# Redesigning a nanobody against a bacterial VapC toxin

## The starting design

The target was a VapC family toxin from a bacterial type II toxin-antitoxin system. Every structure and binding outcome described here came from computation, and none was measured.

Target sequence: MSGFVLDASAVIAELFDEPGADAVHEAIESGATMSAVNAAEVAAKLGADGWADAEVPLVFDGIDIVPFDLPHALLSGRYRQTTRHLGLGLGDRACLAAACLSQQTALTADRAWRSLVIEGVEIICIR

Starting nanobody: QVQLQESGGGLVQAGGSLRLSCAASGNTLSEYITGWYRQAPGKEREFVAAILSTGRILYADSVKGRFTISRDNAKNTVYLQMNSLKPEDTAVYYCASIGREYWGQGTQVTVSS

Folding the sequences together gives this model.
């Protein structure tokens, strides 16, 4: 079964029952992963929404968090030119790099990714 | 206006079981992250369990394997089945809609040795 790499928008969609939440839930049950950079984005969002520090880690239960090491960093940097016109930040590029290096599908709720073509990376937009 | 009401607390011997209920009015529980917290005297309130709108369930490590959270959408009610209770589970248990600042009044659980 192919695995998924989740960006922050996908995890947020599942947590708050946004369109596409069930697809993310199924991906998590299948052993989905997430870059530590995207986990930081989720943590920041939840902290801003008033979640206690002790609660935030629990939302990652069942999601394998991938370290952001030098190979991920360099590939994320390479993607800057390809994604600049869409306004995608480091977190988005980290997700794409993780998907590329693990040969897994990037799963996002960000509609801007519908027009994104990255060689060797399959992208599914859940809405 | 959302209101949450806990019930099912009481006194039980160590090793026993209790089932807590959280009935909601003014919302549909499936639209919110609903969970249980507990607070022993003099301690910080701590997370126990939650069920997401998708049905994904989160447990604190201290209760995994002993507690089970479930939801009955028709009754707009969330349940916490607590088995193999220990004296350290003694606390006031609160139902909450996580991230939304809606809290119940709490129900006391006391586990005697």
């Amino acid at each position: 079964m192919s695995g998924f790499v989740l960006d922050a928008s996908a995890v947020i969609a599942e947590l708050f029952d946004e369109p596409g939440a069930d697809a993310v839930h199924e991906a998590i049950e299948s052993g989905a992963t997430m870059s530590a950079v995207n986990a930081a984005e989720v943590a920041a969002k939840l902290g801003a929404d008033g979640w206690a520090d002790a609660e935030v880690p629990l939302v990652f239960d069942g999601i394998d968090i991938v370290p952001f090491d030098l190979p991920h960093a360099l590939l994320s940097g390479r993607y800057r030119q390809t994604t600049r016109h869409l306004g995608l930040g480091l977190g988005d590029r980290a997700c794409l790099a993780a998907a590329c290096l693990s040969q897994q599908t990037a799963l996002t709720a960000d509609r801007a990714w519908r027009s994104l073509v990255i060689e060797g990376v399959e992208i599914i937009c859940i809405r | 206006q959302v209101q949450l009401q806990e019930s099912g607390g009481g006194l039980v011997q160590a090793g026993g079981s209790l089932r807590l209920s959280c009935a909601a009015s003014g919302n549909t529980l499936s639209e919110y992250i609903t969970g249980w917290y507990r607070q022993a005297p003099g301690k910080e309130r701590e997370f126990v369990a939650a069920i997401l709108s998708t049905g994904r369930i989160l447990y604190a490590d201290s209760v995994k394997g002993r507690f089970t959270i479930s939801r009955d959408n028709a009754k707009n009610t969330v349940y916490l089945q607590m088995n193999s209770l220990k004296p350290e589970d003694t606390a006031v248990y609160y139902c909450a809609s996580i991230g939304r600042e809606y809290w119940g009044q709490g129900t006391q659980v006391t586990v005697s040795s």

Residues are numbered sequentially along each chain, not by an antibody scheme.

The nanobody met the target mainly through CDR2. Its Leu52 lay against target Leu15, its Ser53 against Asp17, and its Thr54 hydrogen-bonded to Glu14. Binder Arg56 formed a salt bridge with Glu14 and hydrogen bonds to the backbone of target Val59 and Asp61.

Binder Ile33 (CDR1) and Ile98 (CDR3) rested on target Trp51, while binder Leu58 (CDR2) and Phe47 (framework) met the target's own Leu58. Framework Tyr37 hydrogen-bonded to target Glu55, and framework Lys64 paired with target Asp61. This was the first working design, the best so far, from which each new design was made and against which it was judged.

## p.Gly99Ile

Isoleucine at CDR3 position 99 weakened the modelled interaction. Glycine had only grazed target Asp49 and Trp51, and the new design had no reliable pose. A branched side chain may have restricted the loop.

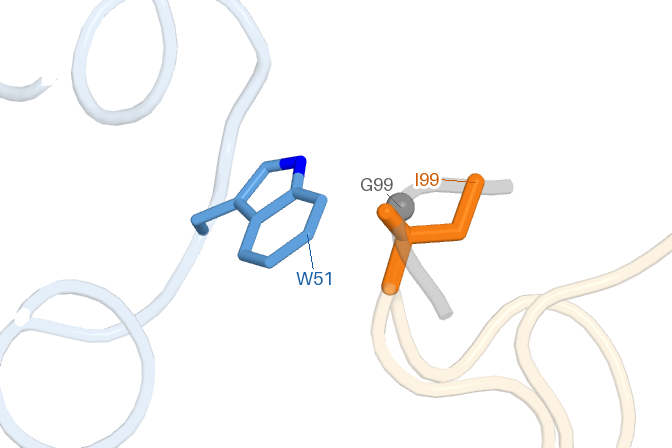
The p.Gly99Ile change beside target Trp51, with the old residue in gray, the new in orange and the target in blue. Throughout, dashed lines are the polar contacts of just the one model drawn; the text follows the consensus of the predictions, so the two can differ.

## p.Leu58Lys

With lysine at binder position 58, the design was predicted to bind more weakly. Its placement became uncertain, plausibly because a charged side chain suited target Leu58 less well than another leucine had.

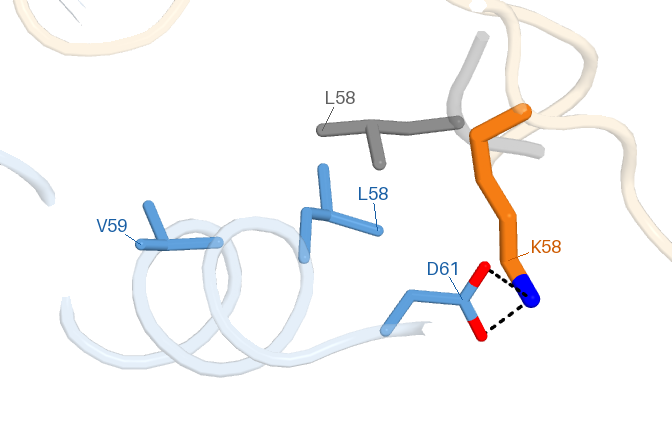
The p.Leu58Lys change with target Leu58, Val59 and Asp61.

## p.Ile33Val

Shortening binder Ile33 to valine was computed to be unfavorable. No dependable pose remained, but valine, one carbon smaller, may have covered target Trp51 less fully.

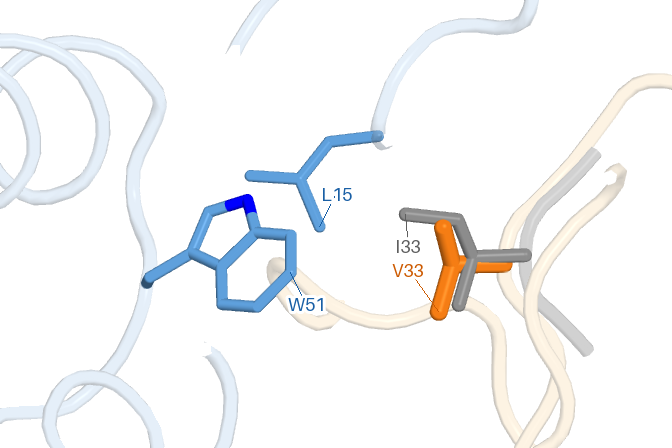
The p.Ile33Val change with target Leu15 and Trp51.

## p.Leu52Phe and p.Ser53Thr

These two CDR2 changes made binding less likely, by the model, which could not place the binder reliably. Both added bulk, where leucine had met target Leu15 and serine had met Asp17. Either could have caused crowding.

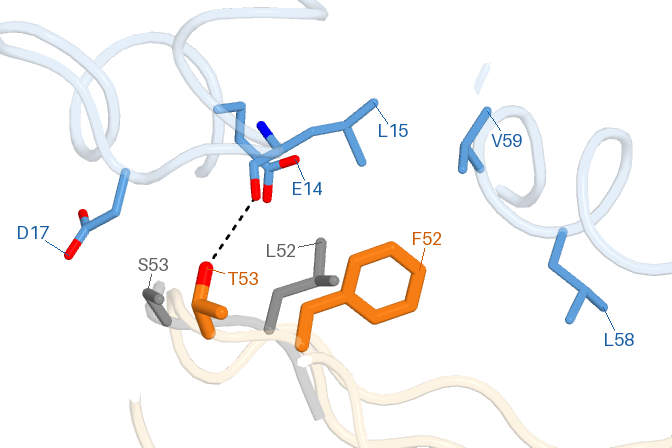
The p.Leu52Phe and p.Ser53Thr changes near target Glu14, Leu15 and Asp17.

## p.Leu52Gly

The modelled interaction weakened when binder Leu52 became glycine, and the pose was uncertain. Removing the side chain presumably gave up hydrophobic contact with target Leu15 and loosened CDR2.

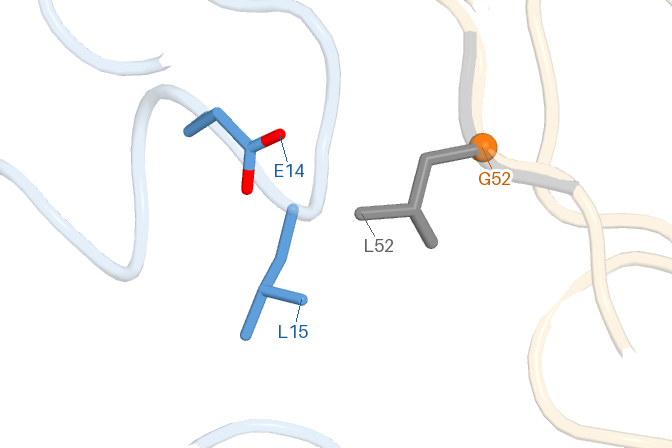
The p.Leu52Gly change, overlaid on the earlier pose, with target Glu14 and Leu15.

## p.Leu52Asp, p.Thr54Gln and p.Leu58Ile

Together these CDR2 changes were predicted to weaken binding, leaving no trustworthy pose. Aspartate brought negative charge toward an acidic surface, glutamine replaced a hydrogen-bond partner of target Glu14, and isoleucine reshaped the side chain facing target Leu58. Their effects could not be separated.

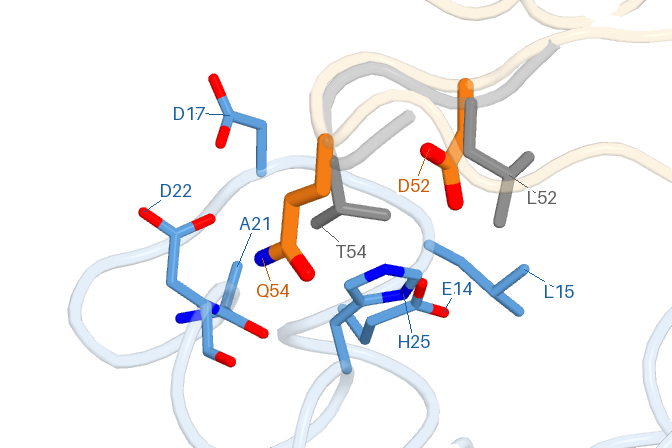
The p.Thr54Gln and p.Leu52Asp changes, overlaid on the earlier pose, near target Glu14, Leu15, Asp17 and His25.

## p.Tyr59Met

Methionine at CDR2 position 59 strengthened the modelled interaction, and this became the working design. Both residues only brushed target Leu58, so the contacts did not explain the gain.

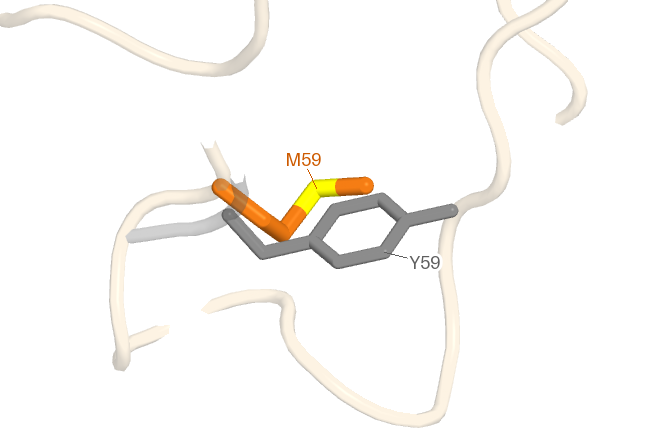
The p.Tyr59Met change, with no target residue near enough to draw.

## p.Leu52Phe, p.Ser53Ala and p.Ile98Thr

This combination was predicted to bind far more weakly and could not be placed with confidence. Phenylalanine enlarged the side chain facing target Leu15, and alanine removed a hydroxyl that hydrogen-bonded to target Asp17 in the working design. Threonine offered target Trp51 a smaller, more polar partner. All three may have contributed.

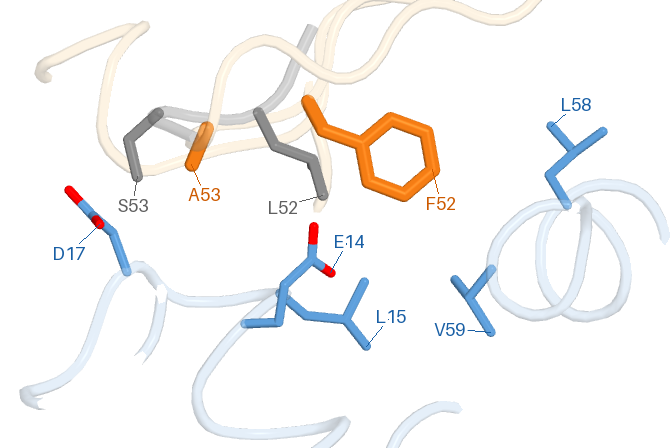
The p.Leu52Phe and p.Ser53Ala changes near target Glu14, Leu15 and Asp17.

## p.Ile98Glu

Glutamate at CDR3 position 98 was computed to be unfavorable. It made no lasting target contact where isoleucine had rested on Trp51, and binder Ile33 lost that ring too. New contacts from binder Phe47 to Glu55 and binder Leu52 to Glu14 did not compensate. A carboxylate was probably ill suited to an aromatic patch near acidic residues.

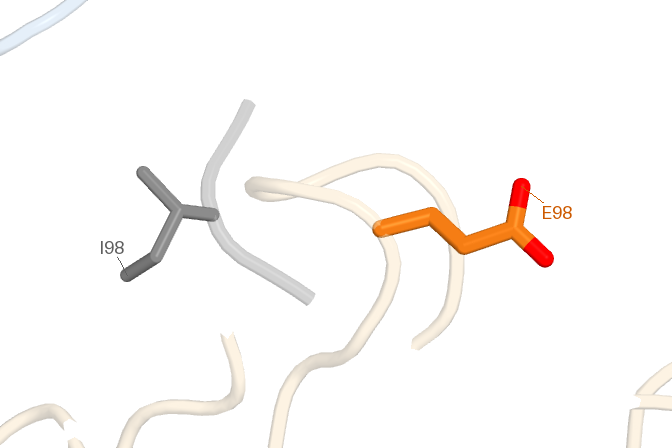
The p.Ile98Glu change, with the old binder overlaid on the new pose and no target residue near enough to draw.

## p.Ile33Met

Methionine at binder position 33 left the design less likely to bind, by the model. Isoleucine had touched both target Leu15 and Trp51 in the working design, whereas methionine kept only Trp51. With the valine result, this suggested that hydrophobicity alone was not enough here.

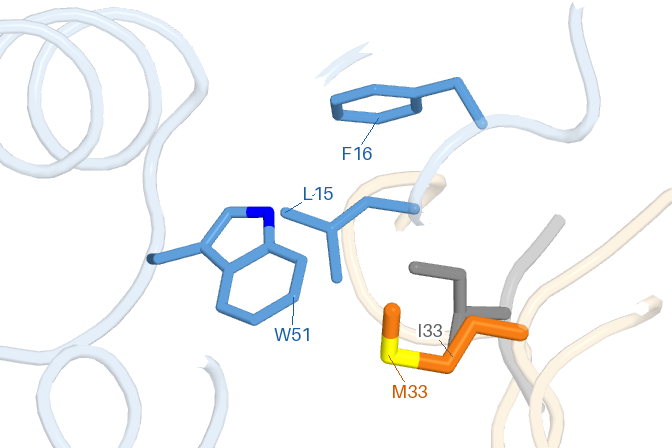
The p.Ile33Met change with target Leu15, Phe16 and Trp51.

## p.Ser53Lys and p.Thr54Met

The design with both CDR2 changes was predicted to bind more tightly and became the working design. Hydrogen bonds to target Asp17 and Glu14 disappeared, but Lys53 still lay against Asp17. Met54 kept threonine's packing against target Glu14, Ala21 and His25 and added Asp17 and Asp22.

Elsewhere, binder Phe47 reached target Glu55 and binder Leu58 reached Trp51, while binder Arg56 left His25. Broader packing may have outweighed the lost hydrogen bonds, although neither change was tested alone.

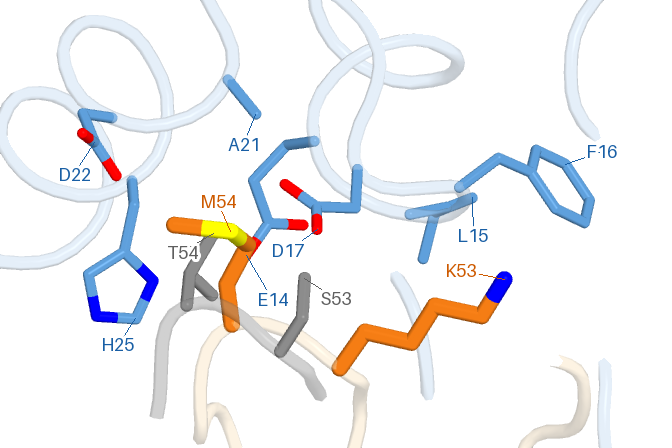
The p.Thr54Met and p.Ser53Lys changes near target Glu14, Asp17, Ala21, Asp22 and His25.

## p.Met54Leu

The modelled interaction grew stronger with leucine at binder position 54, and the change was carried forward. Leucine gave up target Asp22 but kept Glu14, Asp17, Ala21 and His25. Binder Lys53 gained packing against target Phe16, and binder Arg56 against Glu14. The more compact, less flexible side chain may have seated CDR2 better.

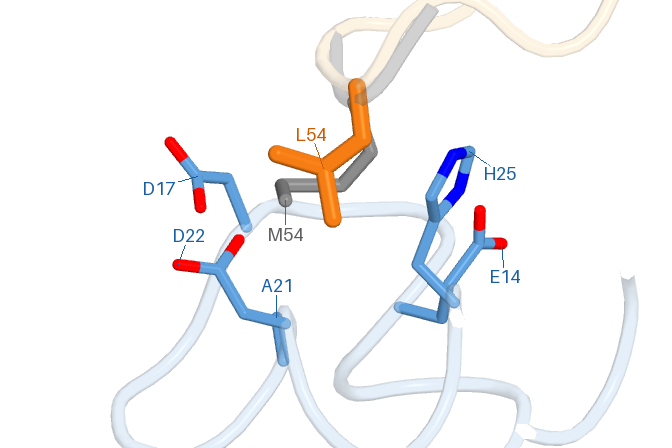
The p.Met54Leu change with target Glu14, Asp17, Ala21, Asp22 and His25.

## p.Glu31Arg

Reversing the charge at CDR1 position 31 left predicted binding essentially unchanged, and the working design was retained. Neither residue held a persistent contact with the target.

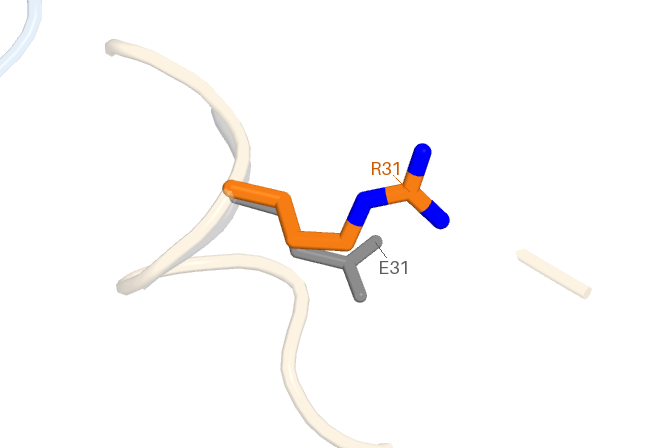
The p.Glu31Arg change, with no target residue near enough to draw.

## p.Leu29Ile, p.Ile33Lys and p.Gly99Ile

These three changes were computed to be strongly unfavorable. Binder position 29 stayed out of contact, and Ile99 only skimmed target Asp49 and Trp51. Binder Lys33 kept Trp51 and formed a salt bridge with Glu55, binder Lys53 paired with Asp17, and binder Arg100 hydrogen-bonded to the Gly50 backbone.

Against those gains, binder Lys53, Leu54 and Ile98 lost their packing on target Phe16, Glu14 and Trp51, respectively. New salt bridges thus did not guarantee a better prediction, and no single change could be blamed.

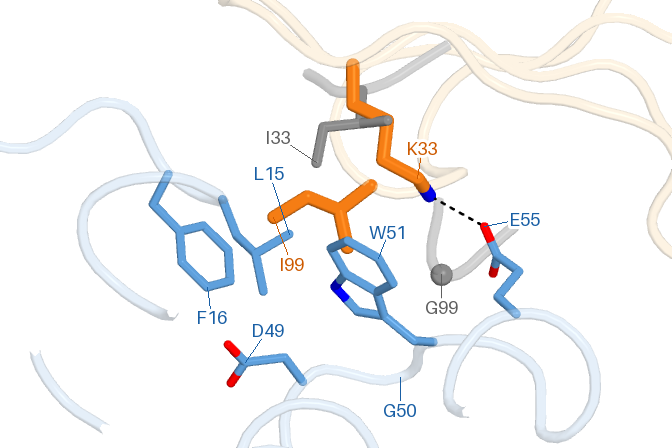
The p.Ile33Lys and p.Gly99Ile changes near target Asp49, Gly50, Trp51 and Glu55.

## p.Leu52Phe, p.Arg56Gly and p.Gly99Leu

With these changes the modelled interaction became much weaker, and no credible pose emerged. Glycine removed the arginine side chain that had paired with target Glu14 and lain against His25 and Ile28. That loss was a plausible cause, but added bulk at binder positions 52 and 99 may also have mattered.

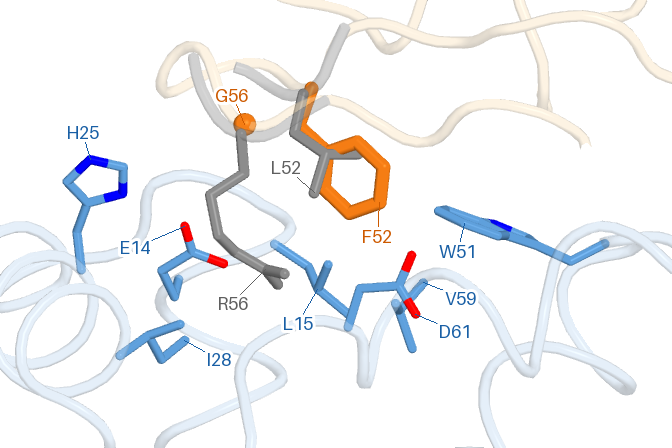
The p.Arg56Gly and p.Leu52Phe changes, overlaid on the earlier pose, near target Glu14, Leu15, Val59 and Asp61.

## p.Ile33Val, p.Arg56Lys and p.Met59Phe

This set made binding far less likely, by the model, and left the pose unresolved. Lysine preserved the charge at binder position 56 but lacked arginine's branched head, which can bond to several partners, here target Glu14 and the Val59 and Asp61 backbone. However, Val33 had already been unfavorable alone, and Phe59 was never isolated.

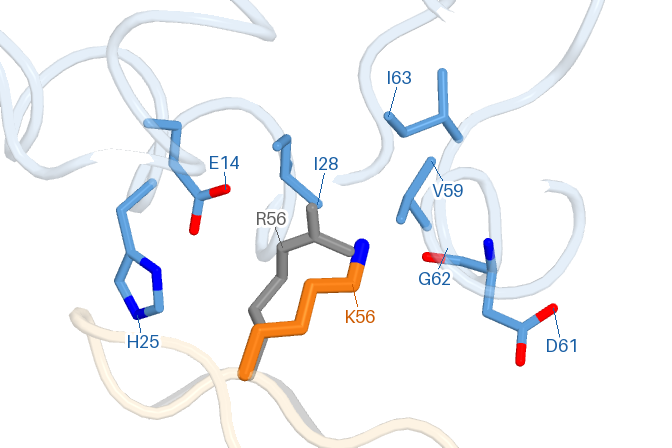
The p.Arg56Lys change, overlaid on the earlier pose, near target Glu14, His25, Ile28, Val59 and Asp61.

## p.Lys53Pro and p.Gly99Ile

This pair made little difference to predicted binding and was not carried forward. Binder Pro53 kept target Asp17 but left Phe16, and binder Leu54 lost Glu14. Meanwhile, binder Ile99 settled on target Trp51, binder Ile33 reached Phe16, and binder Arg100 bonded to Glu55 and the Gly50 backbone. Gains and losses may have cancelled.

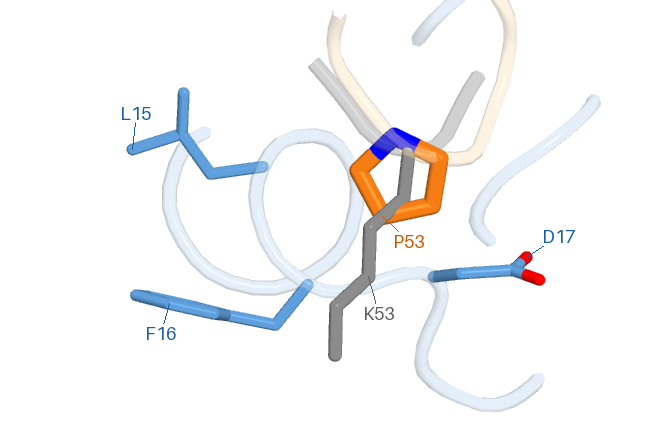
The p.Lys53Pro change with target Leu15, Phe16 and Asp17.

## p.Glu31Arg, p.Ile33Lys and p.Lys53Pro

Combined, these changes were predicted to tighten binding and gave a new working design. Binder Lys33 lay along target Trp51 and formed a salt bridge with Glu55, a dual role that suits its hydrocarbon stem and charged tip. Binder Pro53 kept Asp17 but not Phe16, and Arg31 remained out of contact.

Binder Arg100 gained a hydrogen bond to the target Gly50 backbone, while binder Leu52 and Ile98 lost their packing on Leu15 and Trp51. Each change had appeared earlier in a neutral or unfavorable design, so the benefit seemed to depend on context.

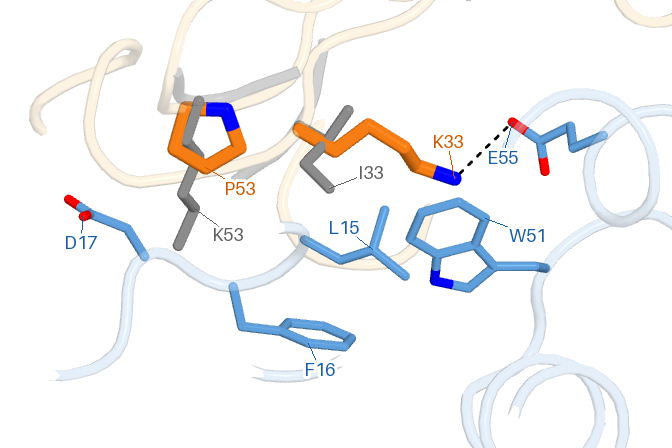
The p.Lys53Pro and p.Ile33Lys changes near target Asp17, Trp51 and Glu55.

## p.Lys33Ile, p.Leu52Gly and p.Arg100Lys

The modelled interaction weakened sharply with these changes, and the binder adopted a different pose. Its Ile33 touched target Trp51, Leu58 and Val59 but could not pair with Glu55. Its Gly52 only grazed target Leu58 and Asp61, and its Lys100 lost arginine's bond to Gly50. Losing both polar links along with the leucine may have allowed the shift.

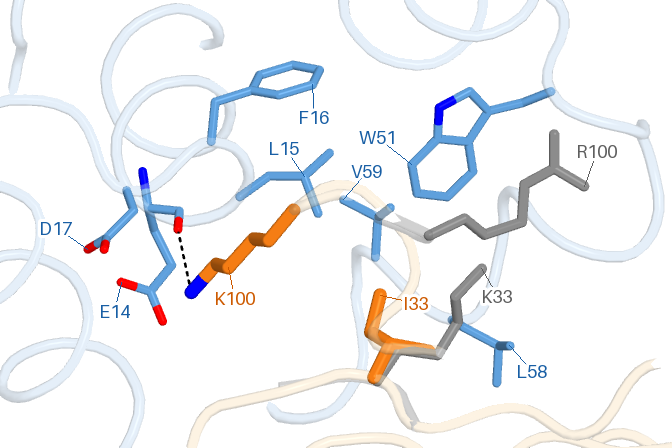
The p.Arg100Lys and p.Lys33Ile changes, with the old binder overlaid on the new pose, near target Trp51, Leu58 and Val59.

## The final design

The best design overall came from the p.Glu31Arg, p.Ile33Lys and p.Lys53Pro combination. Relative to the start, it carried p.Glu31Arg, p.Ile33Lys, p.Ser53Pro, p.Thr54Leu and p.Tyr59Met. It was predicted to bind far more tightly, with a confidently modelled interface.

Final nanobody: QVQLQESGGGLVQAGGSLRLSCAASGNTLSRYKTGWYRQAPGKEREFVAAILPLGRILMADSVKGRFTISRDNAKNTVYLQMNSLKPEDTAVYYCASIGREYWGQGTQVTVSS

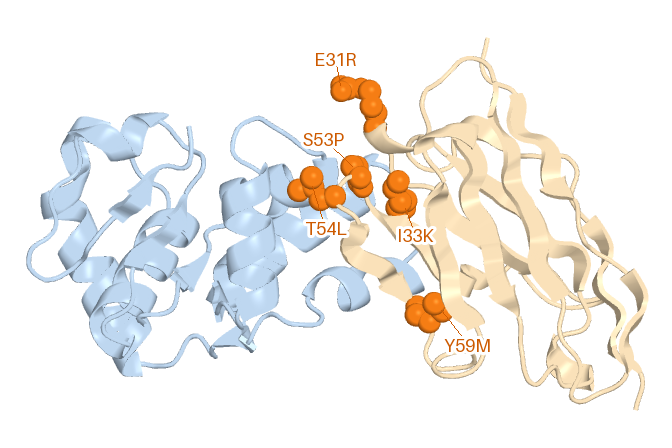
The final complex, with the target in pale blue, the binder in pale orange and side chains that differ from the start as orange spheres.

## What this target wants from a binder

The predictions favored a binder that combined nonpolar packing with well-placed positive charge. In CDR2, they favored leucine at position 54 against target Glu14, Asp17, Ala21 and His25, with proline at 53 beside Asp17. They also favored leucine at 58 against target Leu58 and, for unexplained reasons, methionine at 59. Arginine at 56 linked target Glu14 to the Val59 backbone, and both designs replacing it fared far worse, though each carried other changes.

Binder position 33 suited a side chain covering target Trp51: isoleucine or, alongside Arg31 and Pro53, a lysine that also reached Glu55. Binder Tyr37, Phe47, Lys64 and Arg100 completed the interface at target Glu55, Leu58, Asp61 and Gly50, respectively, although none was changed alone.

The predictions disfavored valine or methionine at binder position 33, lysine at 58 and glutamate at 98. Every design replacing binder Leu52 was computed to be weaker, and none with a larger residue at 99 improved on glycine.